Mutating a minibinder against a DUF2294 family protein

The target was a DUF2294 family protein from Planctomycetota.

Target sequence: MSKSKTTMAKQVAQAVMDFQEKTTGHMPKAVTVVLSNDTLVFTLHEALSPAERDLAKKPAGAAKVQEFHRQLFSTSAQPLRDEIERITGVKVRESIAEVEPATGAVVCAFASGTMVQVFQLVHGISAKTWDKSVSAKSSGRTKSVKAKSKKTGAK

Starting binder sequence: GGSLTIRPAVDADGNPYAHIIFTDPDRGTRAHLFFPLRSDRIDRAELRRRLVAFARRQPILIVTRSDGTLYRPSREEARRIMAAVIAELDRR

Here is the predicted structure of the unmutated complex.
Amino acid sequence: MSKSKTTMAKQVAQAVMDFQEKTTGHMPKAVTVVLSNDTLVFTLHEALSPAERDLAKKPAGAAKVQEFHRQLFSTSAQPLRDEIERITGVKVRESIAEVEPATGAVVCAFASGTMVQVFQLVHGISAKTWDKSVSAKSSGRTKSVKAKSKKTGAK
Amino acid sequence: GGSLTIRPAVDADGNPYAHIIFTDPDRGTRAHLFFPLRSDRIDRAELRRRLVAFARRQPILIVTRSDGTLYRPSREEARRIMAAVIAELDRR
């Protein structure tokens, strides 16, 4: 078992990655997570499968891909909302997912094939809580067998 | 008549963003934009220049209605919102 530090941000990012793969069968390349007060935003990079990217090359196909993901998220996101609440301790008030199809480049935060998921929380999360690193296990200096054989006055 | 709020934000890897909120009290809406920055300081002239360029694309904006529901505005509404953001930025 590895001892790793993980933040709340990394935990919710992993939850989104797992949810996305489970519901769509396609793992996004990366997830960027930003929290500002009560607004939690995930940008899923390269979230469309190759088939969806091909379909999205034309406006009608792009619209279908957008609507499919909107509907899928609307009907299937409750477990993700529950997991975000479990991780953050804050209930999700509303959530939405939107896809930027391959028909245009977004200059700023979004590129073609990008999906955005937004969660509005019932209240904000403090920066202290959000940035806190949590060890999954106790530190590596467990009471190992080596430590037992060294009955030391070391202090 | 609307108002503009700009808050700093960061992603999980420490990359800086501007969280721009445009509140339209007449419509009861709050439009949200998470705009990536080049540094952890908000250079207003650079932000304005990049927002103008961003508005010429088809950006994803998310809007909160007064009842708390979220929606993605139409292309026309998004252009109107971005124009209002830029105009309000210029007033400050």

All structures and all effects of mutations described here were computed predictions, not measurements.

The first mutant carried R57W and R72Y. The binder's Arg57, in helix 1, had no consistent partner, while its loop residue Arg72 formed salt bridges with target Glu98 and Glu100 and a hydrogen bond to the backbone of Val99. The mutant ranked far lower than the starting design, which remained the current lead. No reliable bound arrangement emerged. Losing the salt bridges may have mattered, but the bulky tryptophan could equally have been responsible.

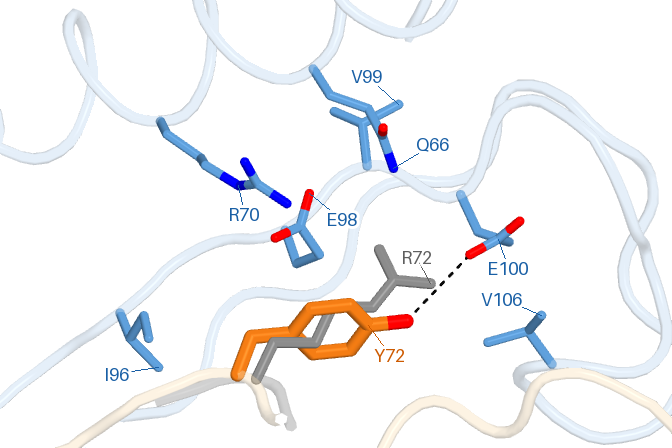
R72Y near target Glu98, Val99 and Glu100, with the old side chain in gray, the new one in orange and target residues in blue. Here and below, any dashes link polar atoms that lie close in one sampled model; a bond that most other predictions lack is treated as absent in the text.

Y71W enlarged an aromatic residue in binder strand 5 that only grazed target Ile96. This mutant was predicted to bind much worse and could not be placed confidently on the target. So faint a contact did not explain the loss, although tryptophan might have disturbed the binder's own packing.

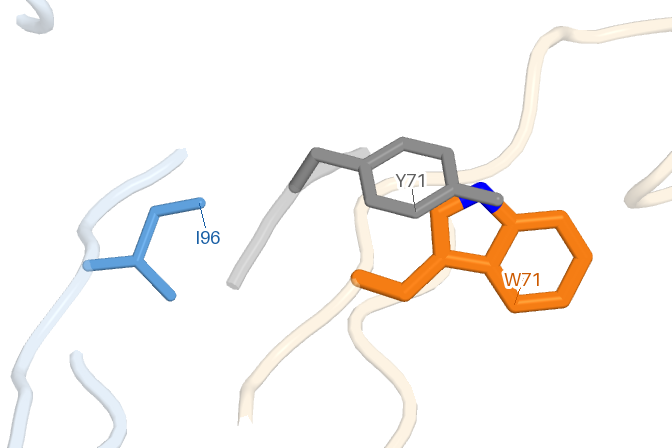
Y71W beside target Ile96.

H19F and I62M came together. In binder strand 2, His19 rested against target Ser36 and hydrogen-bonded to it, and in strand 4, Ile62 lay against target Ile96 and Val118. The pair badly underperformed in silico, leaving the binder's position uncertain. Phenylalanine cannot make histidine's side-chain hydrogen bond, which offered one plausible cause, but the flexible methionine was not tested separately.

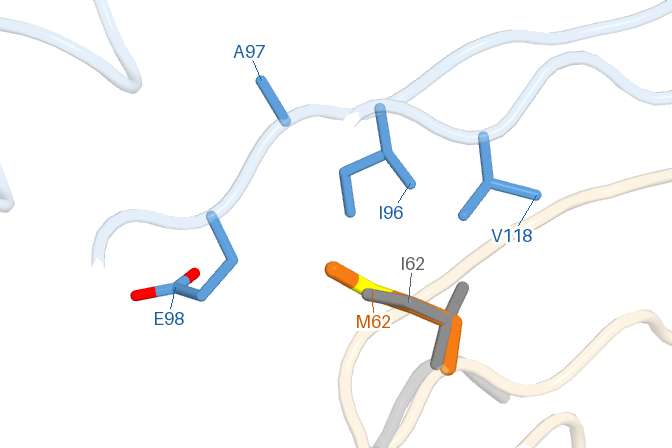
I62M near target Ile96 and Val118.

A9L changed a small residue in binder strand 1 that lightly brushed target Val34, Leu35 and Ser36. The result was a far poorer predicted binder with no dependable docking geometry. There was probably too little room for leucine so close to the target strand.

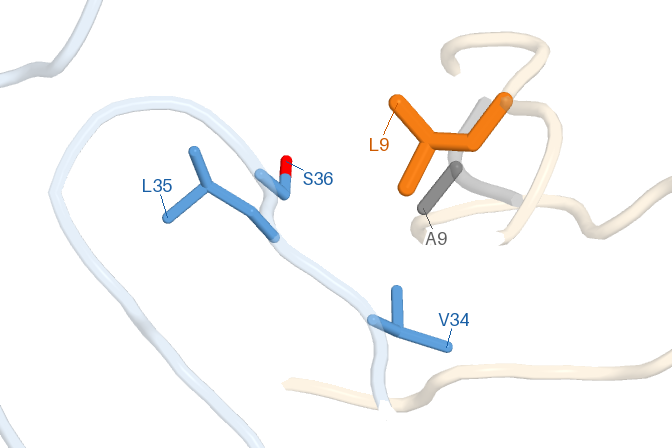
A9L alongside target Val34, Leu35 and Ser36.

Further along binder strand 1, D11P replaced an aspartate that leaned on target Thr32. The modelled interaction got much weaker, and no new contacts could be assigned with confidence. Proline restricts the backbone and lacks an amide hydrogen, so it may have distorted the strand just before binder Ala12, which made a backbone hydrogen bond with target Val33.

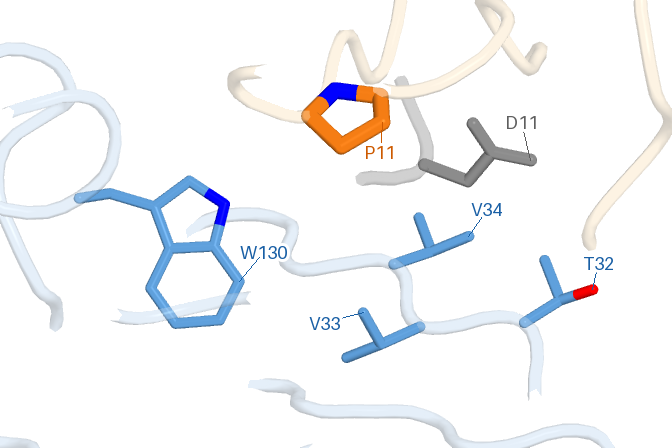
D11P laid onto the earlier design's pose, near target Thr32, Val33 and Val34.

L70P altered binder strand 5, where Leu70 nestled against target Glu94, Ser95, Ile96 and Gln120. It ranked far below the current lead and yielded no trustworthy complex. Both the loss of leucine's packing and proline's poor fit in a strand could have contributed.

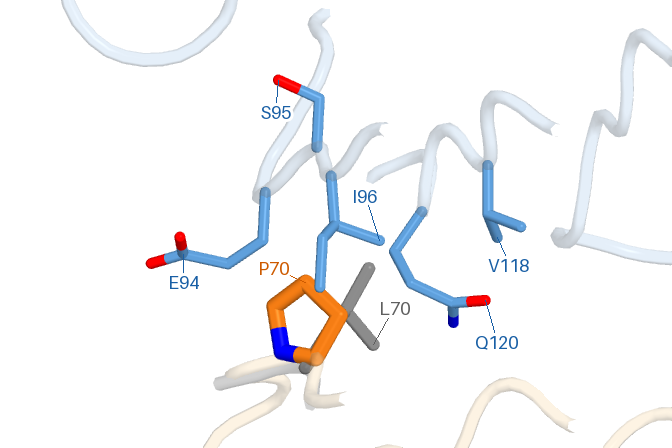
L70P near target Glu94, Ser95, Ile96 and Gln120.

Another mutant combined F54N with I60L. The binder's Phe54, in helix 1, touched target Val106 and Cys108, and its Ile60, in strand 4, touched target Glu100 and Phe110. Predicted binding was essentially unchanged, and neither mutation was kept. Asn54 had no stable target contact, while Leu60 met Phe110 and Val116. Either the aromatic contact was dispensable or leucine's hydrophobic packing offset its loss.

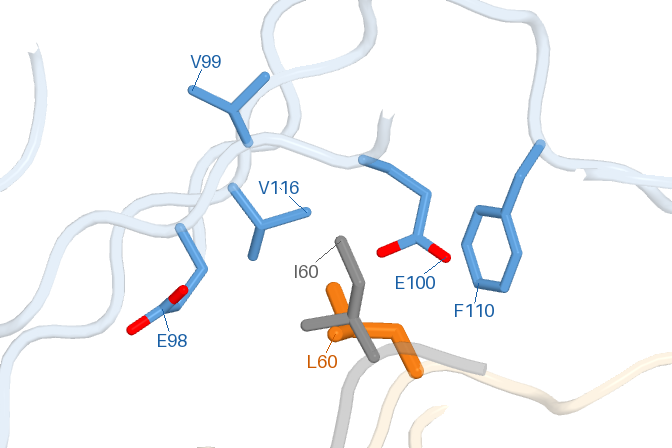
I60L near target Glu100, Phe110 and Val116.

L70G removed the binder side chain that lay across target Glu94, Ser95, Ile96 and Gln120. The mutant was predicted to bind far worse, with no well-defined placement. Glycine and proline both gave up leucine's nonpolar bulk, suggesting that this packing mattered, though both also tend to destabilize strands.

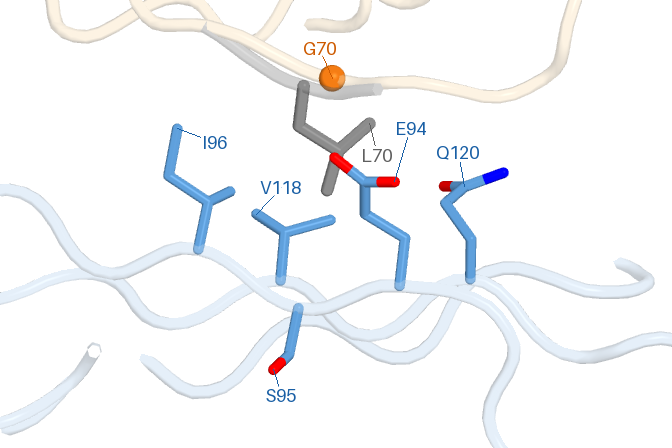
L70G near target Glu94, Ile96 and Gln120.

H32D and P36F both fell in binder strand 3. His32 made only glancing contact with target Thr39 and Gln120, and Pro36 sat against target Cys108. Together the mutations greatly weakened the modelled interaction, and the bound geometry became unreliable. A partly buried charge or an oversized ring might have been the cause, but their effects could not be separated.

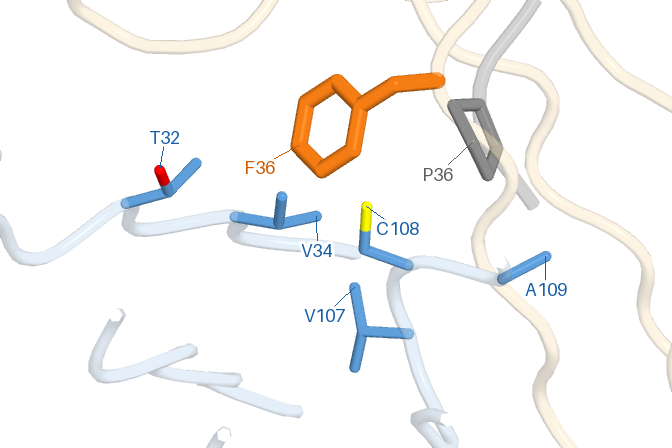
P36F near target Val107, Cys108 and Ala109.

D11Y put an aromatic ring in place of the binder aspartate next to target Thr32. It underperformed in silico by a wide margin and gave no credible binding mode. Since tyrosine suits strands, proline's backbone effects could not account for both results here. Aspartate's small size or charge may have been what counted.

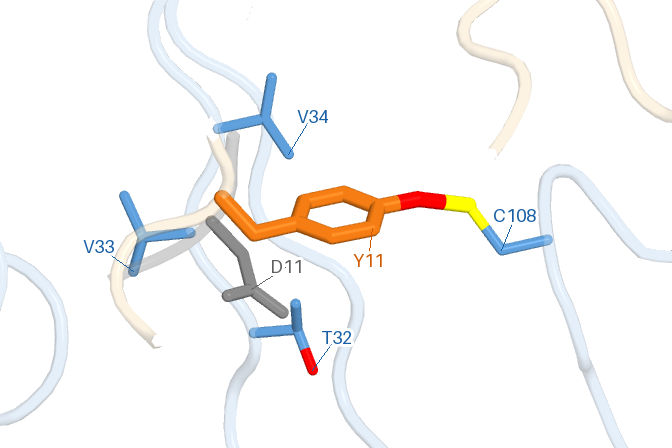
D11Y near target Thr32, Val34 and Cys108.

Y17W was paired with T64E. Tyr17, in binder strand 2, rested on target Val34, and Thr64, in binder strand 4, scarcely reached target Gln120. This mutant ranked higher and became the current lead. Trp17 covered target Thr32 as well as Val34, and Glu64 formed a salt bridge with target Arg93. The backbone of binder Gly68 also gained a hydrogen bond to Arg93, and binder Ile60 reached target Val116, while binder Phe54 left target Val106. A broader ring and a complementary charge were both plausible benefits, but neither was isolated.

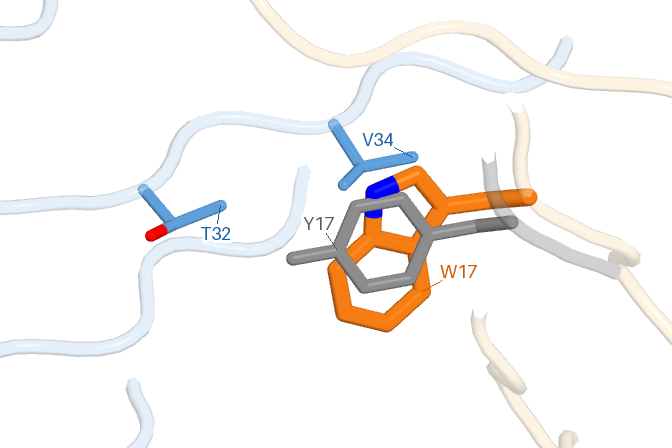
Y17W beside target Thr32 and Val34.

On that background came E64Y and T69N. They replaced the binder glutamate paired with target Arg93 and a strand 5 threonine that skimmed target Glu94. The mutant was a much poorer predicted binder and was dropped. The binder shifted, Tyr64 found no steady partner, and Asn69 still hardly met Glu94. Binder Phe54 gained target Ala109, but Ile60 lost target Val116 and Arg72 lost its hydrogen bond to target Val99. Removing the salt bridge was the likeliest cause, although T69N may have contributed.

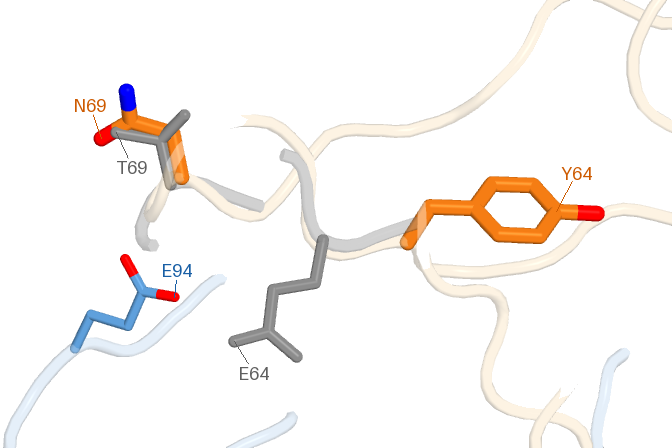
E64Y and T69N near target Glu94, with the old binder laid onto the new pose.

V10I added one carbon to a residue in binder strand 1 that had marginal contact with target Val33, Val34 and Leu35. It outperformed the current lead in silico and was carried forward with Y17W and T64E. The binder settled differently, yet Ile10 touched the same residues just as lightly, so the contacts did not explain the gain.

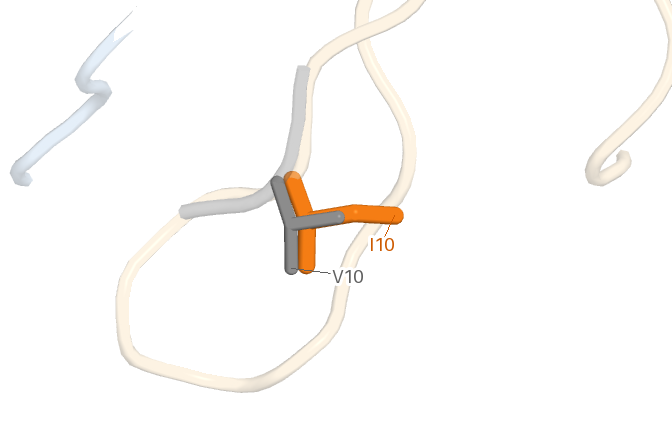
V10I, with no target residue close enough to be drawn.

I62F and R72F introduced two aromatic rings. In the current lead, Ile62 contacted target Ile96, while Arg72 made a salt bridge with target Glu98 and a hydrogen bond to the Val99 backbone. The modelled interaction got stronger, and both mutations were kept. In a shifted arrangement, Phe62 met target Val118, and Phe72 spread over target Ile96, Ala97, Glu98 and Val116. Binder Ile10 gained a backbone hydrogen bond with target Leu35, and binder Ala9 and Ile60 picked up target Ser36 and Val41, respectively. Binder Asp11, Ile60 and Leu70 lost their respective contacts with target Thr32, Glu100 and Ser95.

The rings probably suited this largely nonpolar patch of the target's strands, though neither could be credited alone. Arg72 was evidently replaceable here. The earlier loss with R72Y might therefore have reflected tyrosine's hydroxyl, the accompanying R57W or the different surrounding sequence.

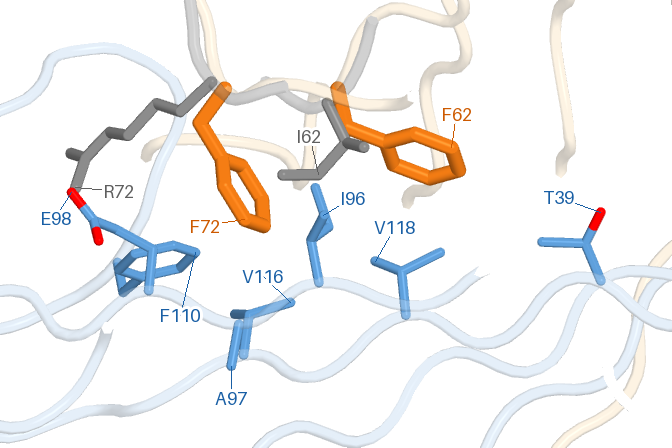
I62F and R72F near target Ile96, Ala97, Glu98, Val116 and Val118.

Q58M changed a binder loop glutamine that lay against target Val107. The mutant ranked about level with the current lead, so glutamine stayed. Met58 touched the same valine, suggesting that a side chain of this length sufficed whether or not it was polar.

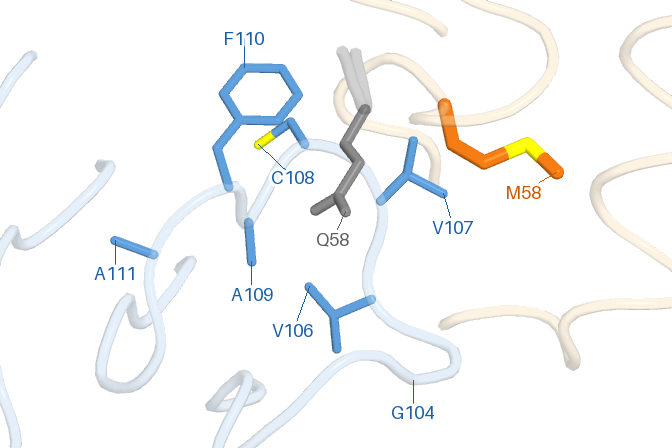
Q58M near target Val106, Val107 and Cys108.

The best design overall carried V10I, Y17W, I62F, T64E and R72F. It ranked far higher than the starting design and had a confidently predicted interface.

Final binder sequence: GGSLTIRPAIDADGNPWAHIIFTDPDRGTRAHLFFPLRSDRIDRAELRRRLVAFARRQPILFVERSDGTLYFPSREEARRIMAAVIAELDRR

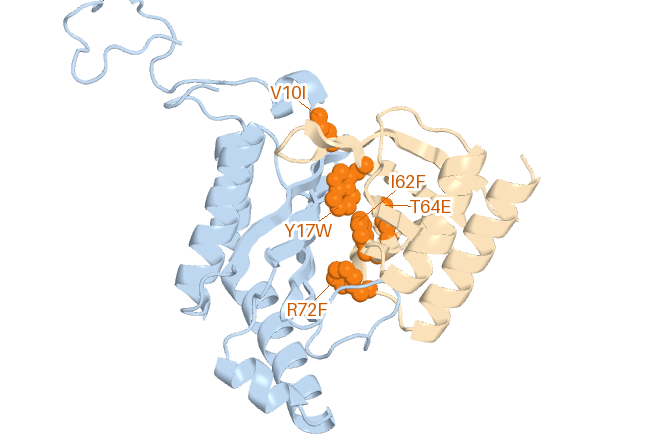
The whole final complex, with the target in pale blue, the binder in pale orange and side chains that differ from the start as orange spheres.

Along the target strand from Thr32 to Ser36, the predictions favored backbone pairing, with binder Ile10 and Ala12 bonded to target Leu35 and Val33. In the final complex, Ile10 also lay against target Trp130. The preferred binder side chains nearby were a small Ala9, a His19 able to hydrogen-bond to target Ser36, and the aromatic Trp17 and Phe34 over target Val34.

Around target Ile96, Val116 and Val118, the predictions favored hydrophobic coverage by binder Phe62, Leu70 and Phe72, with an acidic Glu64 facing target Arg93. They tolerated Q58M and the F54N and I60L pair. They disfavored leucine at binder position 9, proline or tyrosine at 11, proline or glycine at 70, and tryptophan at 71. Paired mutations argued more tentatively against giving up His19 or Glu64, and against combining H32D with P36F or R57W with R72Y.